Side-chain swaps in a minibinder against Dirigent protein 12

The target is Dirigent protein 12 from Arabidopsis thaliana, or possibly one domain of it: YVPKSFDLKKPCKHFVLYLHNIAYDGDNAANATAATIVKPLGLGDHSFGELIIINNPVTLDQNYLSKPVARAQGFYFYNMKTNYNAWVAWTLVFNSTKHKGTFTIMDANPFGLQPARDLSIVGGTGDFLMTRGIATFKTKLTQGSKYFCVEMNIKLYECY

The starting design is a 90-residue helical minibinder: SEEEFENMSEEEFEEVLQRALELLAKQRSDDDASDEEKEEFQDLLRKMEKYGGMTQQQFNDLTIKYVGLSLEEQLKAILEIAKESGAISS

Predicted starting complex, target first:
């Protein structure tokens, strides 16, 4: 018995995206795409309770100047006292020549403990209708408290 | 026919830089740049590199470095660096 070509691990779509978070600090309103709407309450040393709203650009490479192909819209919050965990609910909205539609990443993002971390993709619309998958996040660059870039390695396993 | 073009004057570079910063910010806006404006931005990057002595990587790094500043302050900071390079004429 020899099975034919059989790869249960092969995603039906696979691509790598880069999210650029530009935090508002009062002076940079023209550029900022993320803002804290609930400040941390002093529980622990890792911003427990901070809630951030985003509409961040997403690009095909790490270059901040590259043309966005999507937007990450939603929020994240910090919910650990002794390490950074940014619990995420981000909808990636595509309106490009290659893709039109959305999918949503919703999971814990323990970037303080894990340099690479897997997050659930829990649905989609349009070109990503009812998708399921995994997004693997890696932080690529930080600049002070105002900017970070996250690599999102997207593997979709349900494509309709 | 463009191999011997002079480098930009300071005034020309400032105008290009100001427009590039405005378009970059608009690209970040949820009311965002049109496809034509996004292409204009890329053309301005090429122009700053070819005639202004500022590579796209340098501009990328500087816009990230100054991401917490207003557009006016970004313009002033980046222009000073370009003047120090010697690639633009006074």
């Amino acid at each position: 018995y020899v099975p034919k070509s059989f790869d249960l691990k092969k995603p039906c779509k696979h691509f790598v995206l880069y999210l650029h978070n530009i935090a508002y600090d009062g002076d940079n309103a023209a550029n900022a795409t993320a803002a804290t709407i609930v400040k941390p309450l002093g529980l622990g040393d890792h911003s427990f309770g901070e809630l951030i709203i985003i509409n961040n650009p997403v690009t095909l490479d790490q270059n901040y100047l590259s043309k966005p192909v999507a937007r990450a819209q939603g929020f994240y919050f910090y919910n650990m006292k002794t390490n950074y965990n940014a619990w995420v609910a981000w909808t990636l909205v595509f309106n490009s020549t290659k893709h039109k539609g959305t999918f949503t990443i919703m999971d814990a993002n323990p970037f303080g403990l894990q340099p690479a971390r897997d997050l659930s993709i829990v649905g989609g619309t349009g070109d990503f209708l009812m998708t399921r998958g995994i997004a693997t996040f890696k932080t690529k660059l930080t600049q002070g408290s105002k900017y970070f870039c996250v690599e999102m390695n997207i593997k979709l396993y349900e494509c309709y | 026919s463009e191999e011997e073009f002079e480098n930009m004057s300071e005034e020309e570079f400032e105008e290009v830089l100001q427009r590039a910063l405005e378009l970059l910010a608009k690209q970040r806006s949820d009311d965002d740049a049109s496809d034509e404006e996004k292409e204009e931005f890329q053309d301005l990057l090429r122009k700053m590199e070819k005639y202004g002595g500022m590579t796209q990587q340098q501009f990328n790094d500087l816009t990230i470095k100054y991401v917490g500043l207003s557009l006016e302050e970004q313009l002033k900071a980046i222009l000073e660096i370009a003047k120090e390079s010697g690639a633009i004429s006074s």

The site is built mostly from two target loops. In one, Tyr64 and Leu65 offer a hydrophobic surface, with the positively charged Lys67 close by. The other, from Asp25 to Thr33, offers hydrogen-bonding groups. Target strands add Ile22, Pro57, Arg71, Gln143 and Tyr147, among others.

All structures and binding effects described here are predicted by computation, not measured. Each mutant is compared with the baseline, the best design so far, and a swap is carried forward only if it improves on it.

1. The Q27R mutant is predicted to lose affinity for the target. Gln27, in the binder's first helix, rests against target Pro68, whereas arginine lies against target Lys67. Bringing two positive side chains together is a plausible cost. Binder Leu45 also loses touch with target Leu65, and the starting design remains the baseline.

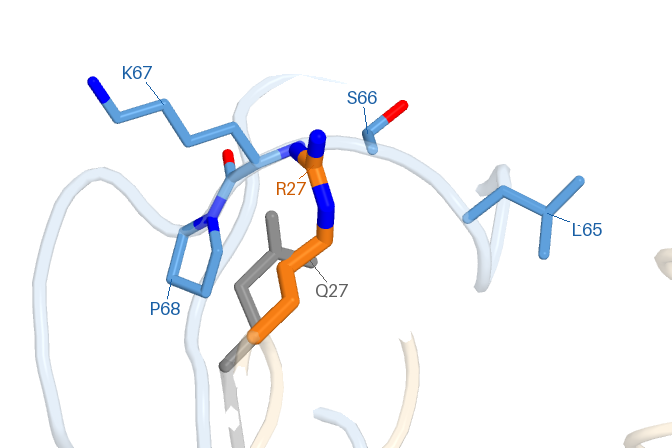
Q27R, with the old side chain in gray, the new one in orange, and target Leu65, Ser66, Lys67 and Pro68 in blue. Only one of the repeated predictions is pictured each time, with dashes for its possible hydrogen bonds; the text follows the consensus of the predictions, so the two can differ.

2. Should the binder carry I64M, its affinity is expected to fall sharply. Ile64, in helix 3, fits against target Tyr64, Leu141, Gln143 and Tyr147. Methionine keeps all but Leu141, while binder Thr63 leaves target Tyr64 and binder Ser70 loses its backbone hydrogen bond to target Asp27. A flexible, unbranched chain may seat this helix and the following loop less well.

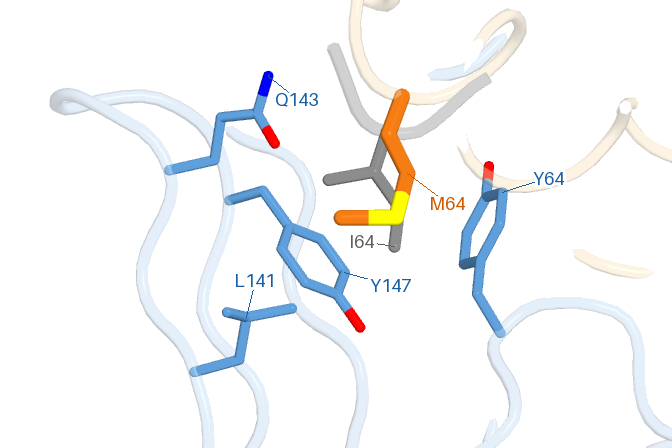
I64M among target Tyr64, Leu141, Gln143 and Tyr147.

3. With F59S, the modelled binder holds the target slightly less firmly. Phe59, in helix 3, covers part of target Leu65, but the small, polar serine only grazes target Asn63. The binder shifts its pose and forms new hydrogen bonds to target Asn31 and Asn55, which may partly offset the lost hydrophobic contact.

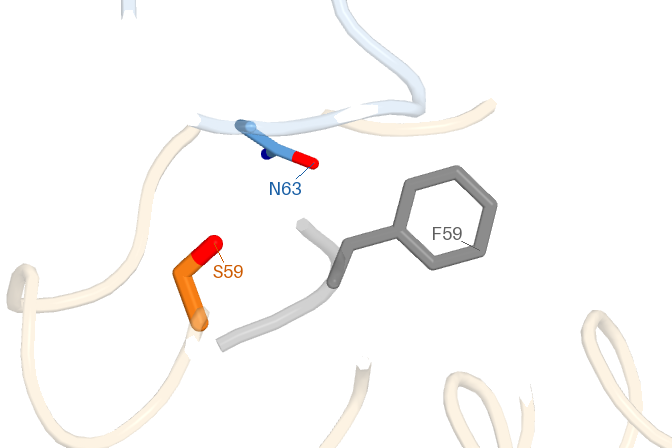
F59S near target Asn63, with the old binder laid onto the new pose.

4. Where N60V is made, computed affinity slips. Asn60, in helix 3, touches target Leu65 and hydrogen-bonds to the backbone of target Tyr64 and Leu65. Valine lies against both residues but has no amide with which to bond to them. Hydrophobic contact seems a poor substitute where the target presents polar backbone groups.

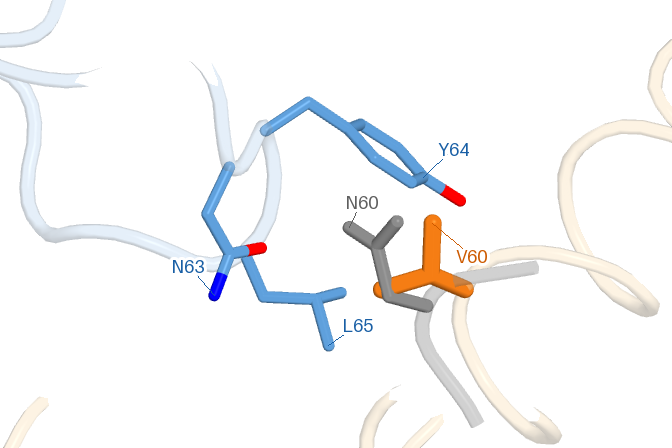
N60V beside target Asn63, Tyr64 and Leu65.

5. The S70Y mutant is predicted to lose a great deal of affinity. Ser70, in the loop before helix 4, makes a backbone-to-backbone hydrogen bond with target Asp27. With tyrosine, the binder cannot be placed reliably, so there are no new contacts to interpret. One possibility is that the bulky ring prevents the two backbones from approaching.

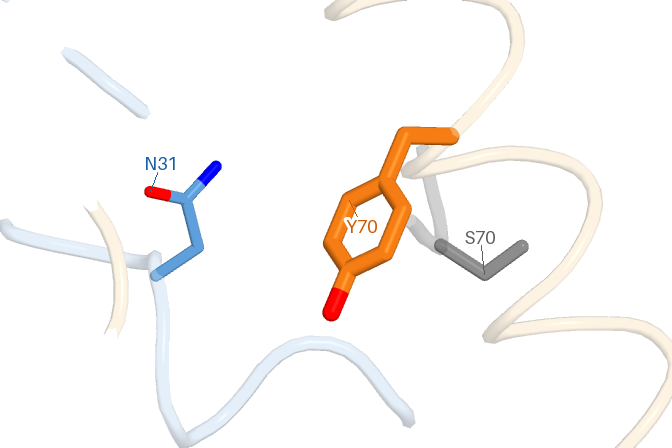
S70Y and target Asn31, with the old binder superimposed on the new pose.

6. Should the binder carry L45M, its predicted affinity falls. Both leucine and methionine reach target Leu65 from helix 2. Elsewhere, binder Glu39 gains a salt bridge to target Lys67, while contacts with target Ala30 and Lys146 disappear. The contacts at the swapped position do not explain the loss.

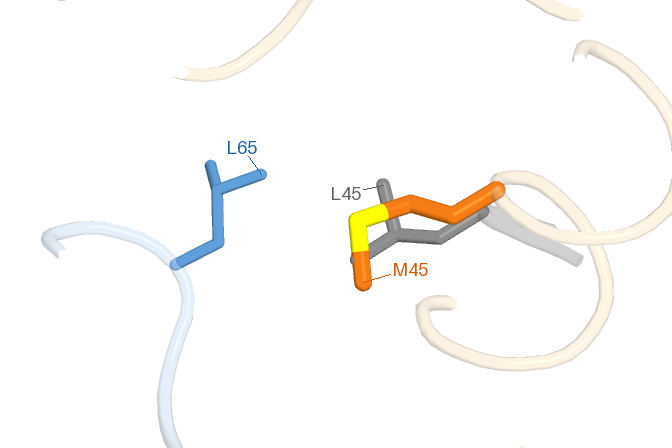
L45M next to target Leu65.

7. With L69V, the binder is expected to hold the target less firmly. Either side chain at this loop position only brushes target Asp27, Asn28 and Asn31. The cost may be indirect, since binder Arg28 turns toward target Asn31 and Thr33, giving up target Pro57 and its hydrogen bond to the Tyr64 backbone.

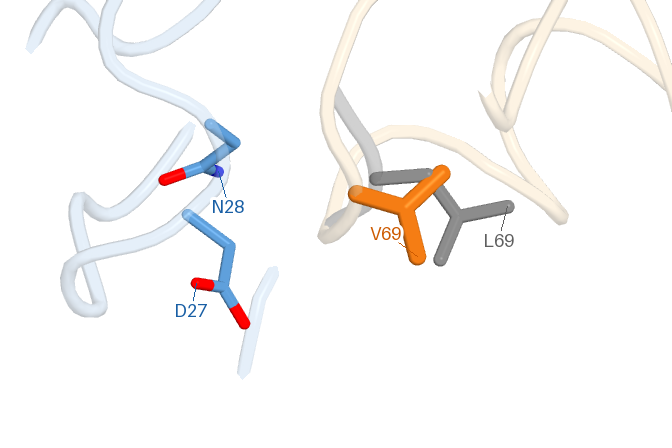
L69V near target Asp27 and Asn28.

8. Where R28M is made, computed affinity climbs slightly. Arg28, in helix 1, lies against target Pro57 and Tyr64 and hydrogen-bonds to the Tyr64 backbone. Methionine gives up that bond but keeps both contacts, adds target Pro68, and retains the bond from its own backbone to target Arg71. Binder Asp30 also gains a hydrogen bond to target Asn55. A long nonpolar chain plausibly suits this ring-lined surface, and R28M joins the baseline.

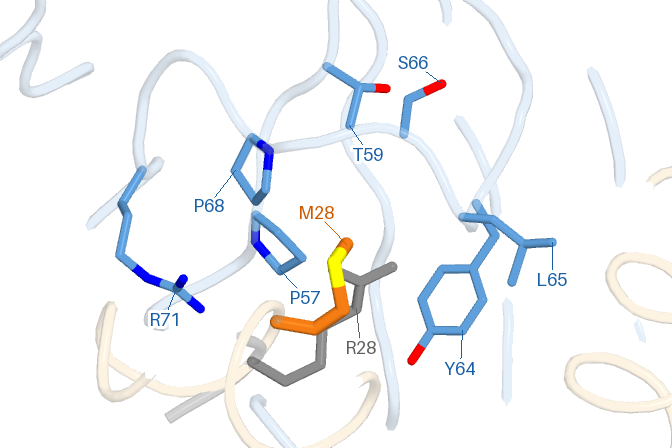
R28M with target residues including Pro57, Tyr64, Pro68 and Arg71.

9. The L24M mutant is predicted to keep about the affinity of the baseline. Like leucine, methionine reaches from helix 1 to target Tyr64 and Leu65, while nearby hydrogen bonds are both gained and lost. The patch appears similarly covered either way, so Leu24 stays.

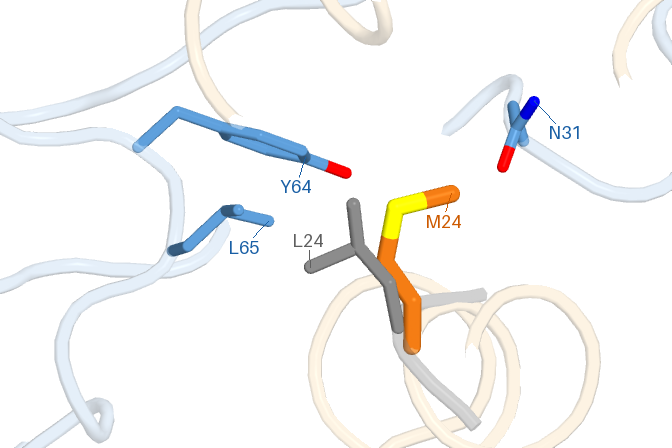
L24M with target Asn31, Tyr64 and Leu65.

10. Should the binder carry L24I, its modelled affinity holds roughly steady. Isoleucine also keeps leucine's contacts with target Tyr64 and Leu65, which suggests that position 24 accepts hydrophobic chains of several shapes. Binder Ile64 loses target Leu141 with no evident penalty, so that contact alone is unlikely to explain I64M. The swap is not kept.

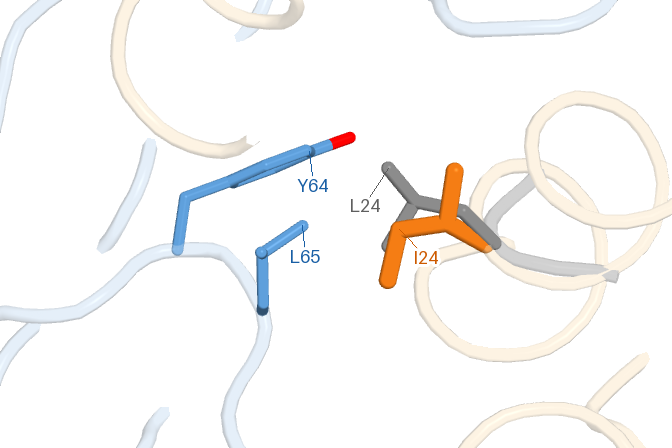
L24I beside target Tyr64 and Leu65.

11. With K38Y, the binder is predicted to hold the target more firmly. Lys38, in helix 2, puts its positive charge close to that of target Lys67. Tyrosine keeps the contact using a neutral ring, and binder Asp35 now forms a salt bridge with that lysine. Binder Val67 also picks up target Asn31. Relief of repulsion and the new charge pair probably both help, and the baseline becomes R28M+K38Y.

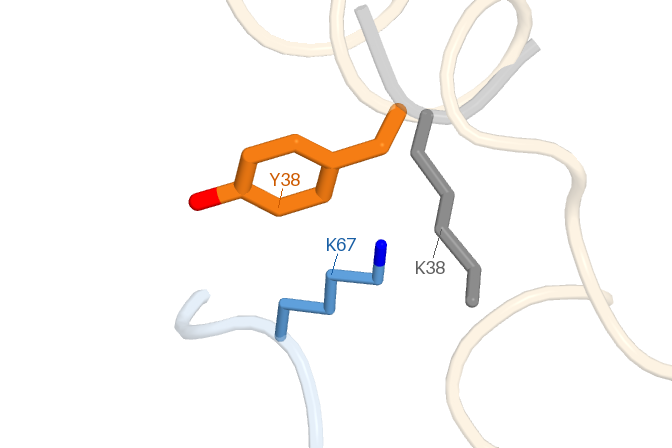
K38Y next to target Lys67.

12. Where Y38D is made, expected affinity drops. Aspartate still touches target Lys67 and adds a salt bridge to it, but binder Asp35 loses its own bridge, and contacts with target Pro68 and Asn31 go too. The swap seems merely to move a charge pair while sacrificing the ring's broad surface. An opposite charge may add little when the target residue already has a partner, and Tyr38 stays.

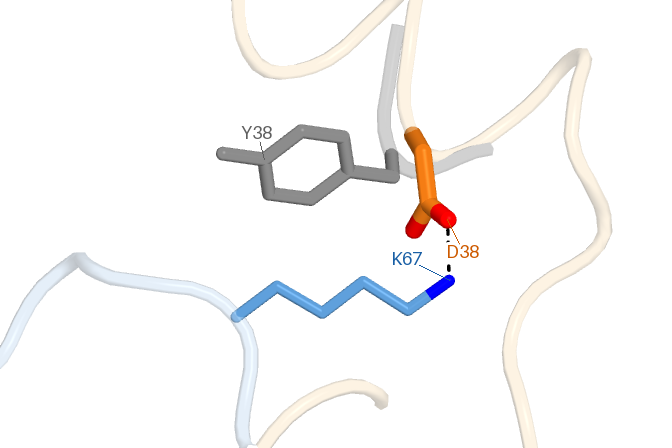
Y38D next to target Lys67.

13. The L45V mutant is predicted to roughly match the baseline in affinity. Valine is shorter than leucine and hardly reaches target Leu65, so close contact from this helix 2 position looks dispensable. Taken with L45M, this suggests that the position tolerates a shorter chain better than a longer one. Leu45 is retained.

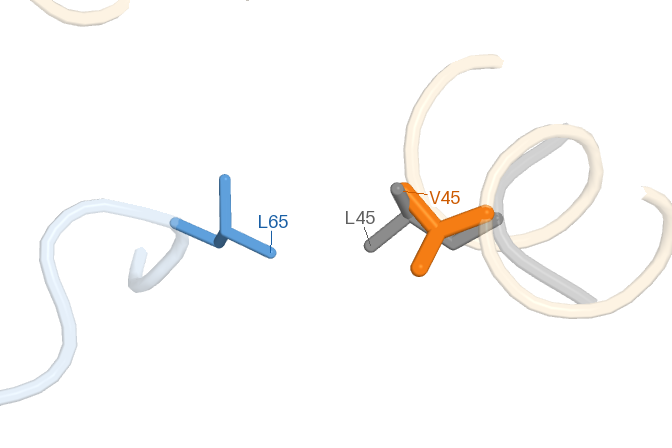
L45V near target Leu65.

14. Should the binder carry I64L, its computed affinity stays about level. Leucine keeps isoleucine's contacts with target Tyr64 and Tyr147 but lets go of Gln143. Elsewhere, binder Met28 trades target Pro68 for Ile22 and Thr33, and binder Asn60 loses its bond to the target Tyr64 backbone. Since methionine fares far worse at position 64, albeit on an earlier baseline, a compact, branched shape may be what matters. Ile64 remains.

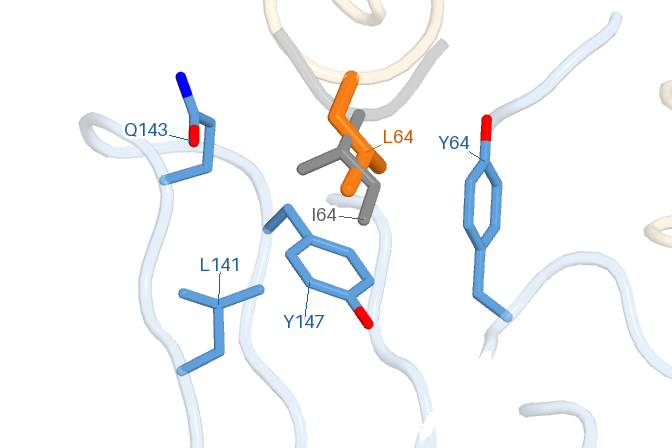
I64L among target Tyr64, Leu141, Gln143 and Tyr147.

15. With Q42Y, the modelled binder grips the target less firmly. Gln42, in helix 2, scarcely meets target Leu65, while tyrosine hydrogen-bonds to the backbone of target Leu65 and Lys67. However, binder Gln27 loses the bonds it makes in the baseline to the backbone of target Leu65 and Ser66, along with its Pro68 contact. The new ring appears to compete with an existing partner for the same loop, and the swap is dropped.

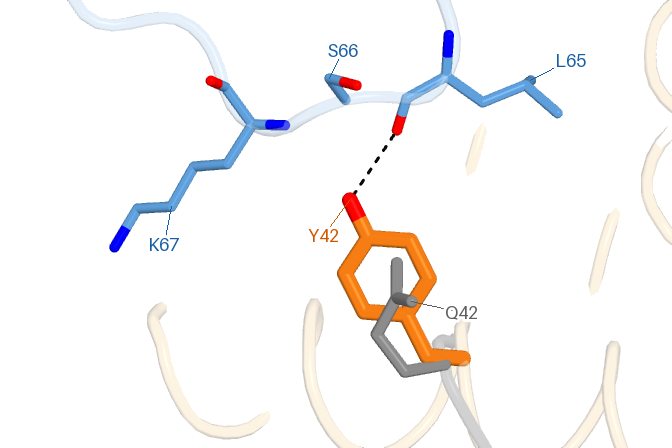
Q42Y alongside target Leu65, Ser66 and Lys67.

16. Where M28K is made, predicted affinity is essentially preserved. Lysine keeps methionine's contacts with target Pro57 and Tyr64 and the backbone bond to target Arg71. It loses target Pro68 but hydrogen-bonds to the backbone of target Tyr64 and Ser66. Arginine, methionine and lysine differ little here, so a long, flexible stem probably matters more than charge. Met28 stays.

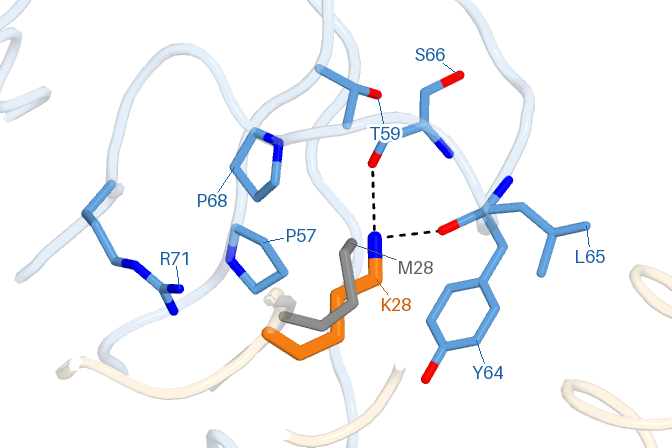
M28K with target residues including Pro57, Tyr64, Ser66, Pro68 and Arg71.

17. The D30A mutant is predicted to gain affinity for the target. Asp30, at the end of helix 1, hydrogen-bonds to target Asn55 and leans on target Arg71, whereas alanine makes no lasting contact. Its neighbor, binder Ser29, now bonds to the backbone of target Ala30 and Ala32 and touches target Asn31. The benefit may therefore be indirect, with the small, helix-friendly alanine letting Ser29 settle against that loop. D30A is carried forward.

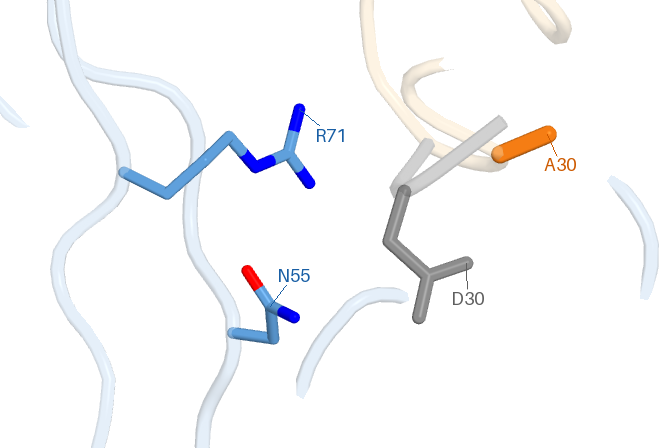
D30A near target Asn55 and Arg71.

The best design overall is R28M+K38Y+D30A. It is predicted to bind far better than the starting design, and its interface is modelled with confidence.

Its sequence is: SEEEFENMSEEEFEEVLQRALELLAKQMSADDASDEEYEEFQDLLRKMEKYGGMTQQQFNDLTIKYVGLSLEEQLKAILEIAKESGAISS

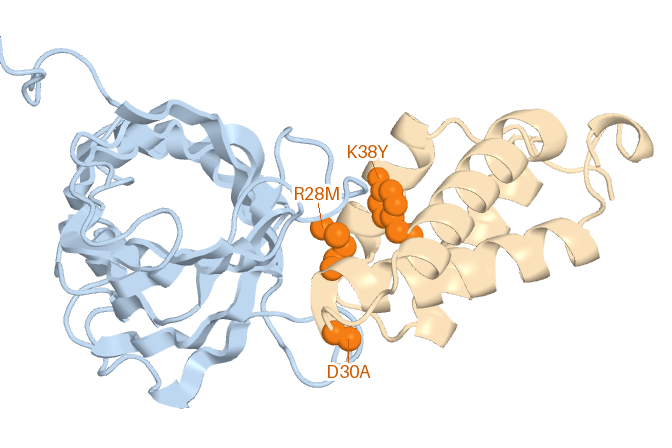
The final complex, with the target in pale blue, the binder in pale orange and the side chains of R28M+K38Y+D30A as orange spheres.

The predictions favor a binder that surrounds target Tyr64 and Leu65 with hydrophobic side chains, here Leu24, Met28, Phe41, Leu45, Phe59 and Ile64. Position 24 accepts leucine, isoleucine or methionine, and position 28 suits a long chain that reaches target Pro57. Positions 45 and 64 favor branched aliphatic residues over methionine, and phenylalanine has a slight edge over serine at 59. Beside target Lys67, the preferred arrangement is a neutral ring at binder position 38, with Asp35 supplying the opposite charge.

The predictions also favor hydrogen bonds to the backbone of both target loops, through an amide at binder position 60 and serines at 29 and 70. Alanine does better than aspartate at 30, and leucine better than valine at 69, although neither makes much contact itself. The things to avoid are positive charge at binder positions 27 and 38, a bulky ring at 70, and new bonds that come at the expense of existing ones, as with Asp38 and Tyr42.